The target is small ribosomal subunit protein bS20 from Synechococcus.

Target sequence: MANIKSAQKRIAVAERNRLRNRMYNAGVRTLVKKCLGACTAHGAHPDEAGRELVTTSVRAAFSRIDKAVKRGVLHRNAAAHQKSRLSRVVKQALEPAPPAPSAHG

Starting nanobody, numbered sequentially along the chain: QVQLQESGGGLVQPGGSLRLSCAASGFLDDYLALYWVRQAPGEGREWVSVIIQGFGFTYYADSVKGRFTIARDNVKNTLYLLMDSLKSDDTAVYYCAASKRLFPRPEAYDHWGQGTQVTVSS

A model of the two together, with the target as the first chain:
């Protein structure tokens, strides 16, 4: 009887952890996609609203990644790698656009 | 040292479809973004679609959303643009491009193809 209850508890815990992990991974992917979309839009038509959207979007993505680490869903080294990749794109998107070629040359 | 070559353009009727190909010689994985860009007669170059590599996300200009699809075949080292529901306004030379930066202005892209003409007319 006790061994059966322990096995049932382990099955329930494993299933809860699987669902939680899927939720965190989907949340990270969604926020990264939104952030990169903001980077693309800002790059196409730079303005202050776009700059702010990029900034808030990267913060949201980082917060979700940090939560995934705290919950044991994501290893801290993998999180650092994801953040580093995202930061590089964000930095480039926030840099001033190169000037258009001049009419004289 | 990437070289890009577009193909698959041609004359098509409104509502028709085309698939453009961009064959790459060299290593594309070092580039952050792969683009399709177009230039209509008398107009500047306008980005159409982008893949942000490493993340696998794709984005489209509003003028082509829902009609065009960008895809990459890593085995063939080829970038595609699937164009559906073509309109006369889509008439342009289409270029593929690669860039290490995610930028709004085509002038800043690192590598360009030679272009392929797409003409949409009845």

Nothing here is measured: structures and outcomes alike are computed predictions.

The binder's G54, in CDR2, hydrogen-bonds through its backbone to target R85, while Y109, in CDR3, has no steady contact. Is the binder predicted to attach better after G54S/Y109I?

Result: Yes, it attaches better in the model, and this variant becomes the parent sequence. S54 keeps the bond and I109 makes no lasting contact, so the contacts do not explain the gain.

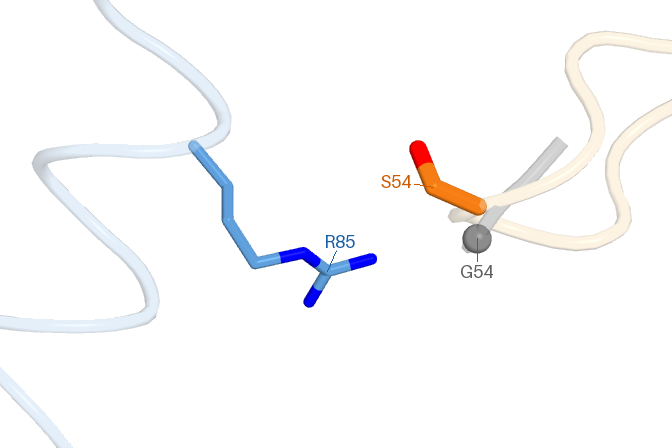
G54S beside target R85, with the old side chain gray, the new one orange and target residues blue. Dashes in these pictures mark polar contacts in a single prediction; the text counts only contacts that most of the models share.

In CDR2, F57 lies against target R29, V32, K33 and L36. Y59 hydrogen-bonds to the target backbone at K33 and G37 and also touches L36 and T40. R105, in CDR3, has no steady partner. Will F57T/Y59I/R105Y let the binder engage more strongly?

Result: No, it is predicted to engage less strongly. Y105 reaches target A97, but the smaller CDR2 residues cover less helix and the hydrogen bonds vanish, which probably outweighs that addition.

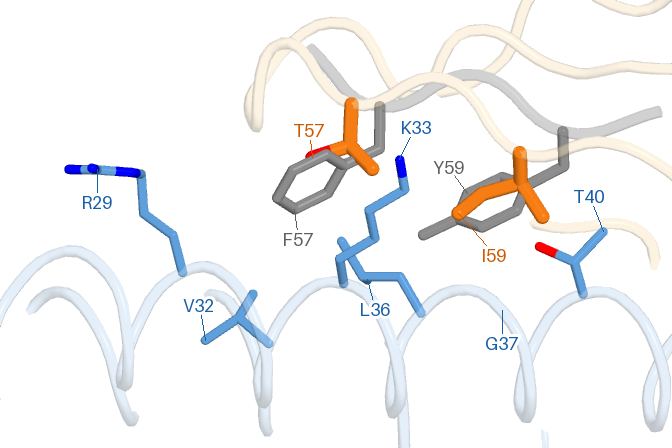
Y59I and F57T with target R29, V32, K33, L36, G37 and T40.

The binder's I52, in CDR2, touches target L36, S54 bonds to target R85, and D30, in CDR1, has no regular contact. True or false: would D30N/I52V/S54G boost affinity?

Result: False; predicted affinity falls sharply. The model cannot place the binder reliably, so no new contacts can be read.

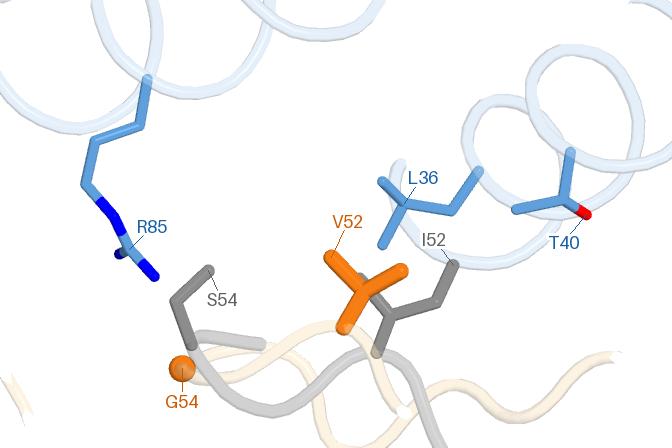
I52V and S54G near target L36, T40 and R85.

F103, in CDR3, rests on target T40 and G43, while I52 and S54 meet target L36 and R85. How would binding shift with I52D/S54R/F103Y?

Result: It would likely weaken greatly, and no dependable pose emerges. A charged aspartate beside the target's nonpolar L36 is a plausible cause, though this trial does not isolate it.

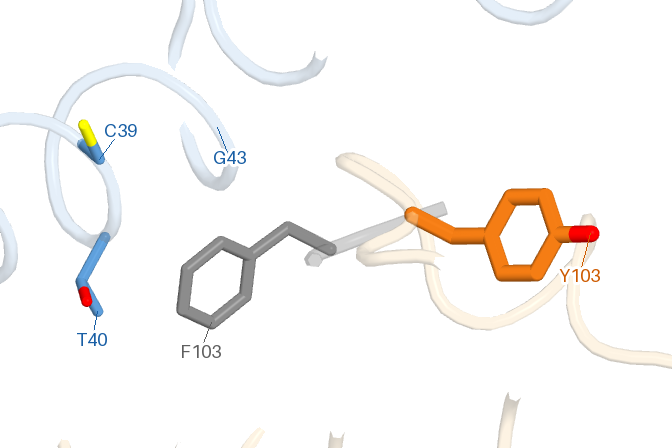
F103Y, laid onto the parent sequence's pose, with target C39, T40 and G43.

L32, in CDR1, touches target V89. F55 sits among target V32, L36, R85 and L86, near F57 on the target's R29 to L36 stretch. Does the modelled binder attach better after L32E/F55L/F57I?

Result: No, it is predicted to attach far less well, with no clear placement. Adding a charge and removing two aromatic rings probably suits this largely hydrophobic patch poorly.

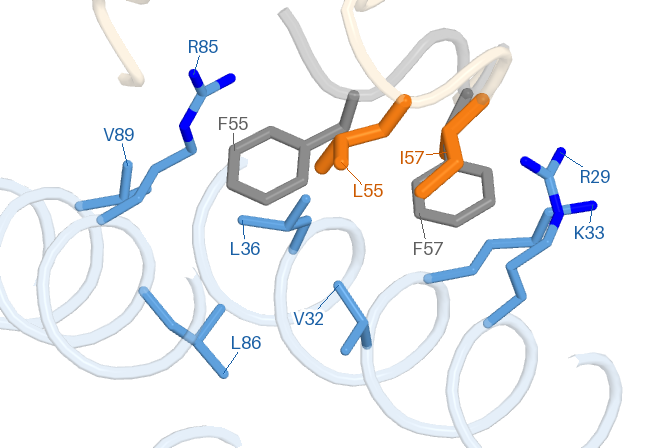
F55L and F57I with target R29, V32, K33, L36, R85, L86 and V89.

In CDR3, R101 leans on target Q92 and L102 on target C39. Will R101K/L102H strengthen engagement?

Result: No, predicted engagement is much weaker. The binder shifts: H102 meets target V89 and hydrogen-bonds to Q92, which K101 only grazes. Binder F103 loses target G43 and gains V89. The new bond apparently cannot offset the rearrangement.

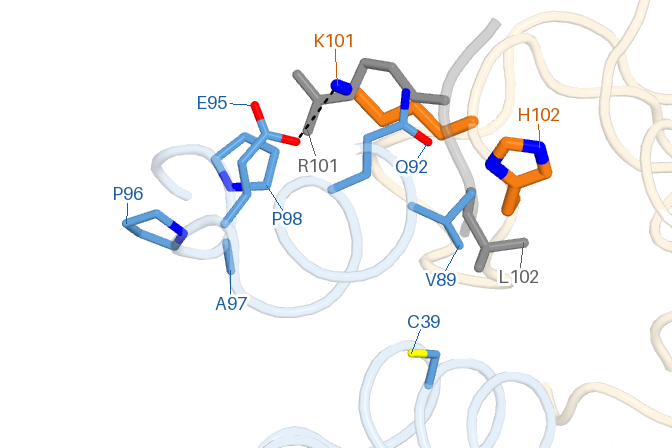
L102H and R101K near target C39, V89, Q92 and E95.

True or false: would I52V alone, trimming the side chain that touches target L36, raise affinity?

Result: False; computed affinity drops steeply. V52 loses target L36 and only brushes T40 and V89. In this parent sequence, one methyl group seems to matter for seating the binder.

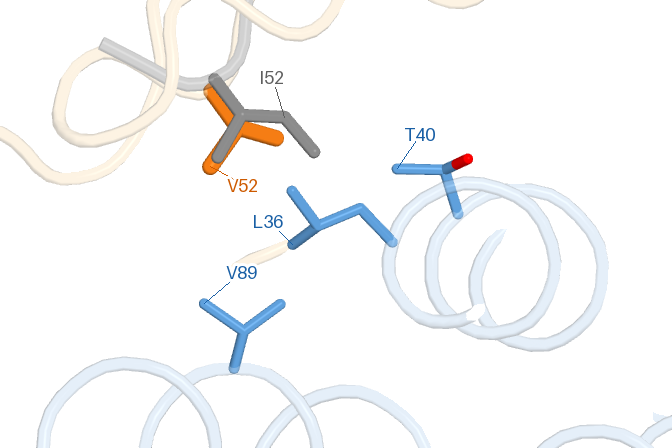
I52V with target L36, T40 and V89.

Binder L32 contacts target V89, and the rings of F55 and F57 share target V32 and L36. How would binding shift with L32V/F55Y/F57I?

Result: It would likely weaken a great deal, and the model finds no convincing pose. No charge is added, which suggests that size and shape matter here too.

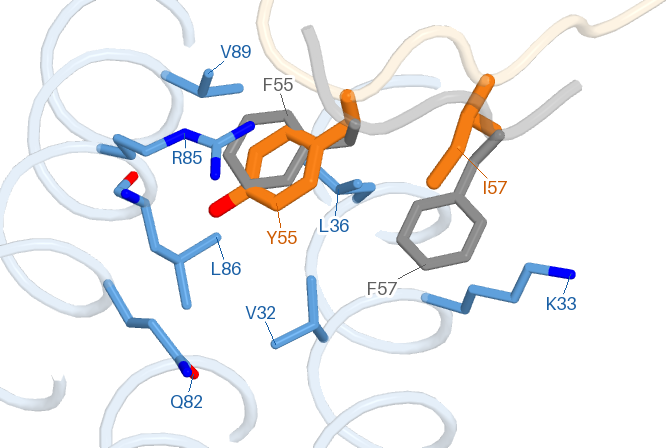
F55Y and F57I near target V32, K33, L36, Q82, R85, L86 and V89.

The binder's R101 lies against target Q92. Is attachment expected to improve after R101V?

Result: No, the binder is predicted to attach less well. V101 still touches target Q92, so the contacts leave the loss unexplained. Arginine's reach and positive charge may help near the target's acidic E95.

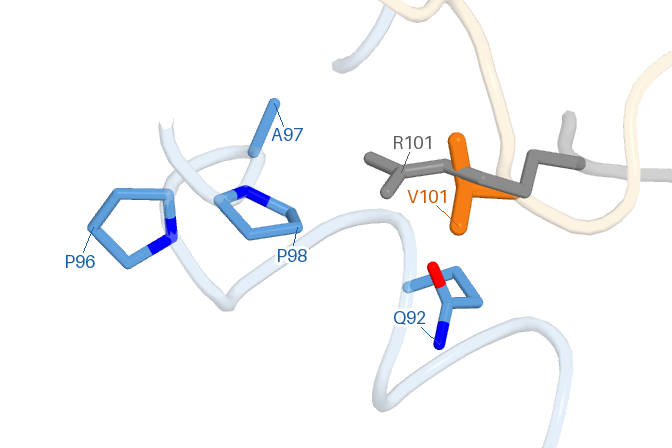
R101V with target Q92, P96, A97 and P98.

F55 bridges target V32 and L36 on one side and R85 and L86 on the other. Binder K100 grazes target Q92, and R105 has no stable contact. Will F55D/K100S/R105M let the binder engage more strongly?

Result: No, far less strongly in the prediction, which gives no trustworthy pose. Placing a carboxylate among those mostly nonpolar neighbors is the likeliest culprit, although the other substitutions may contribute.

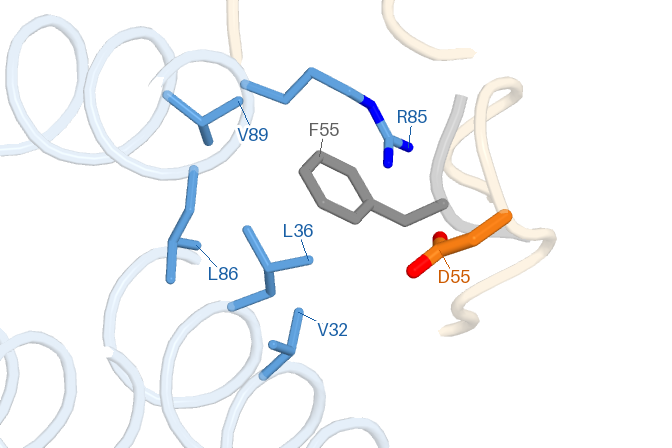
F55D, laid onto the parent sequence's pose, with target V32, L36, R85, L86 and V89.

The binder's F103 covers target T40 and G43. True or false: would F103T boost affinity?

Result: True, predicted affinity goes up, and F103T joins the parent sequence. T103 hydrogen-bonds to the backbone of target G43, and binder P104 gains target A44, though Y59 loses target T40. A small polar residue probably lets the loop settle closer to the helix.

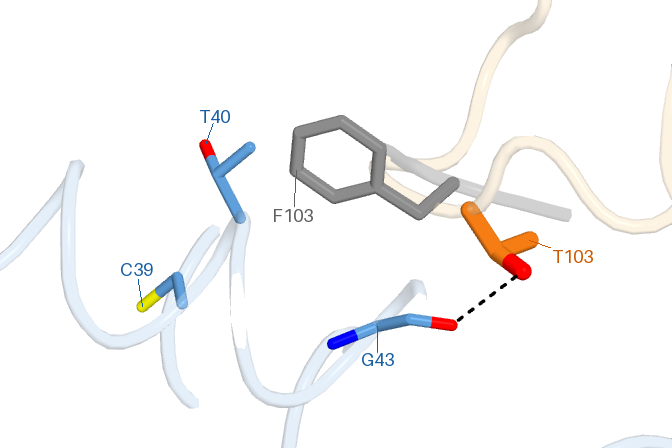
F103T beside target C39, T40 and G43.

F57 and Y59 line the target helix from R29 to G37, and R101 touches target Q92. How would binding respond to F57Y/Y59L/R101Y?

Result: It would likely weaken sharply. Y101 adds target P96 and A97, but Y57 misses target R29 and V32, and L59 lacks the bonds to the target backbone. The extra loop contacts seem a poor trade for that hold on the helix.

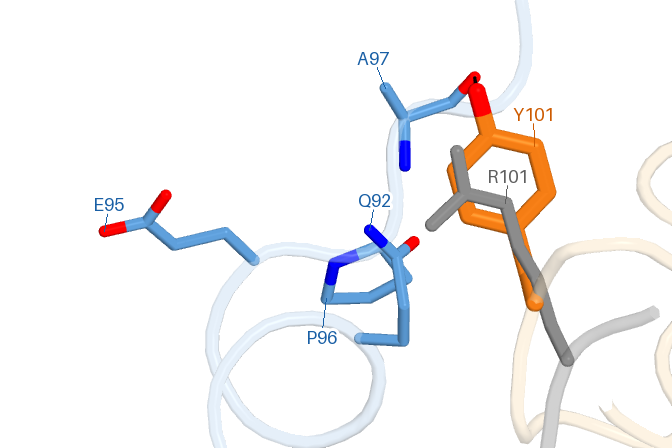
R101Y with target Q92, E95, P96 and A97.

Binder L32 and I52 meet target V89 and L36, while R105 skims target G43, P46 and A97. Does L32I/I52T/R105K improve the modelled attachment?

Result: No, predicted attachment is far poorer, with no settled pose. Altered branching at 32 or polarity at 52 could disturb the hydrophobic fit, but their effects cannot be separated.

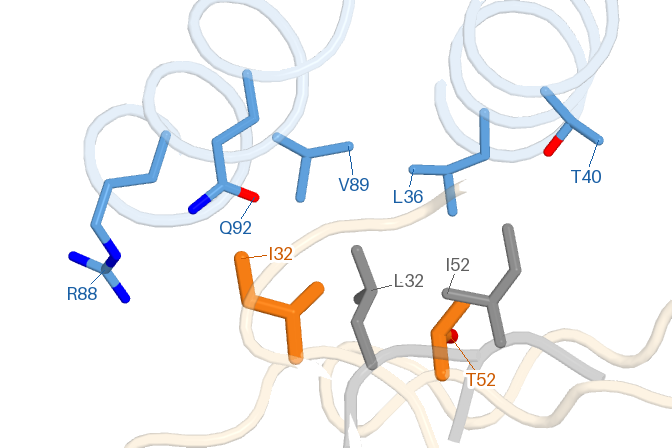
L32I and I52T near target L36, T40, R88, V89 and Q92.

Will R101K alone, keeping the charge of the arginine that rests on target Q92, strengthen engagement?

Result: No, the binder is expected to engage less strongly. K101 still touches target Q92, but binder L102 loses target C39. Charge alone appears insufficient, and arginine's shape may help position the loop.

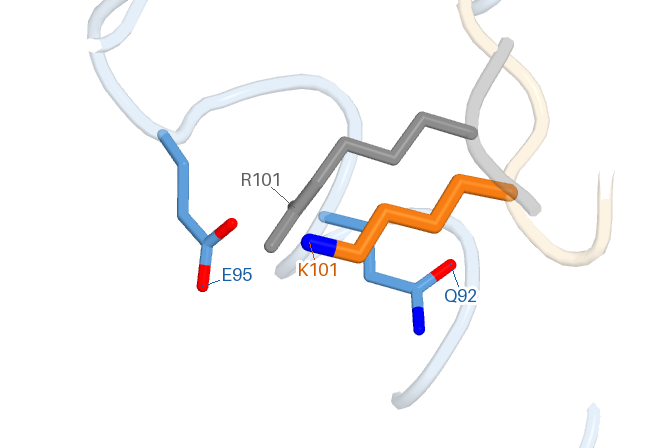
R101K beside target Q92 and E95.

Y59 bonds to the target backbone at K33 and G37, while R101 and L102 touch target Q92 and C39. True or false: would Y59G/R101K/L102I raise affinity?

Result: False; predicted affinity stays about level, and the parent sequence is kept. G59 loses contact, and F57 slips off target R29 and V32. However, K101 hydrogen-bonds to target Q92 and forms a salt bridge with E95, while I102 touches target C39, V89 and A93 and bonds backbone to backbone with Q92. Gains in CDR3 plausibly balance losses in CDR2.

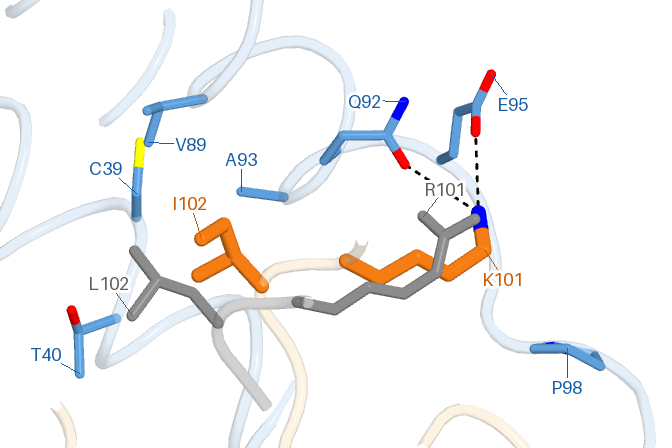
L102I and R101K near target C39, V89, Q92, A93 and E95.

I52 touches target L36, S54 bonds to target R85, and E107, in CDR3, has no steady partner. How would binding shift with I52V/S54G/E107Y?

Result: It would probably strengthen, and this variant becomes the parent sequence. Y107 lies against target A97 and P98, G54 keeps the backbone bond, and V52 only brushes target L36. Binder L102 moves from target C39 to L36, P104 gains target T40 and G43, and T103 loses its hydrogen bond. Since I52V alone fares badly in an earlier parent sequence, the new tyrosine or the repacked CDR3 may be compensating.

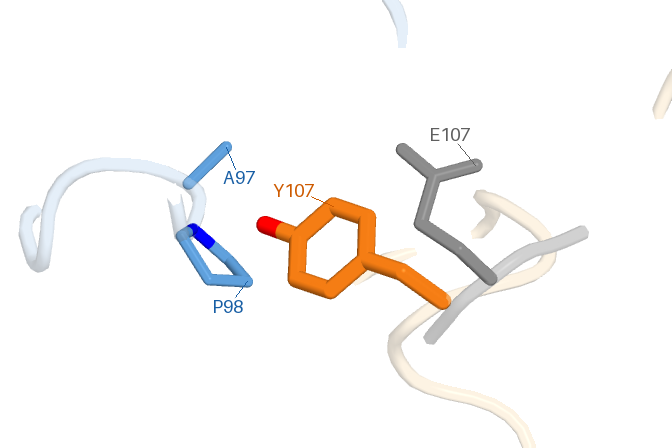
E107Y with target A97 and P98.

L32 touches target V89, and R101 now bonds to the backbone of target Q92 and forms a salt bridge with E95. Is the binder predicted to attach better after L32H/R101K?

Result: No, modelled attachment is much worse, and the pose is uncertain. Histidine may be too polar for target V89, and lysine may not reproduce arginine's two interactions.

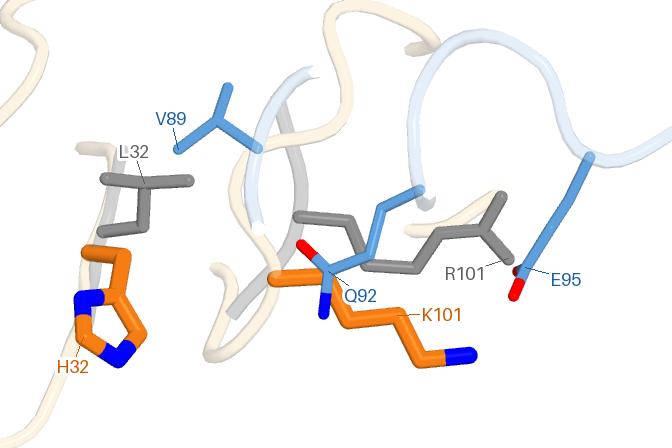
R101K and L32H, laid onto the parent sequence's pose, with target V89, Q92 and E95.

The best design of the series carries I52V/F103T/E107Y/Y109I, with position 54 back to glycine, and its predicted binding ranks far above the start.

Final sequence: QVQLQESGGGLVQPGGSLRLSCAASGFLDDYLALYWVRQAPGEGREWVSVIVQGFGFTYYADSVKGRFTIARDNVKNTLYLLMDSLKSDDTAVYYCAASKRLTPRPYAIDHWGQGTQVTVSS

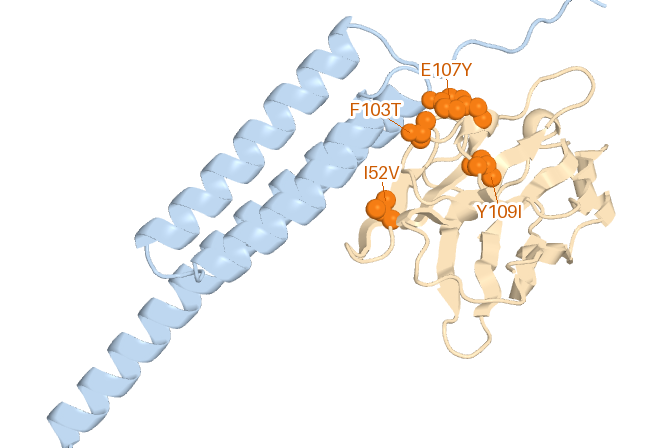
The final complex, with the target pale blue, the binder pale orange and side chains that differ from the start as orange spheres.

The predictions favor a binder that covers the target's helices with well-fitted hydrophobic side chains: leucine at 32 against target V89, and phenylalanines at 55 and 57 over target V32 and L36. Hydrogen bonds frame this patch, from the backbone of a small residue at 54 to target R85, and from Y59 to the target backbone at K33 and G37.

In CDR3, they favor arginine at 101 for target Q92 and E95, an aliphatic residue at 102, and threonine over phenylalanine at 103 beside target G43. Tyrosine at 107 appears to suit target A97 and P98, though it is never tested alone.

They weigh against charged or polar residues at 32, 52 and 55 and against losing the rings at 55 and 57, with the caution that this evidence comes from combined substitutions. Shortening I52 or replacing Y59 or R101 is tolerated only in variants that also gain CDR3 contacts.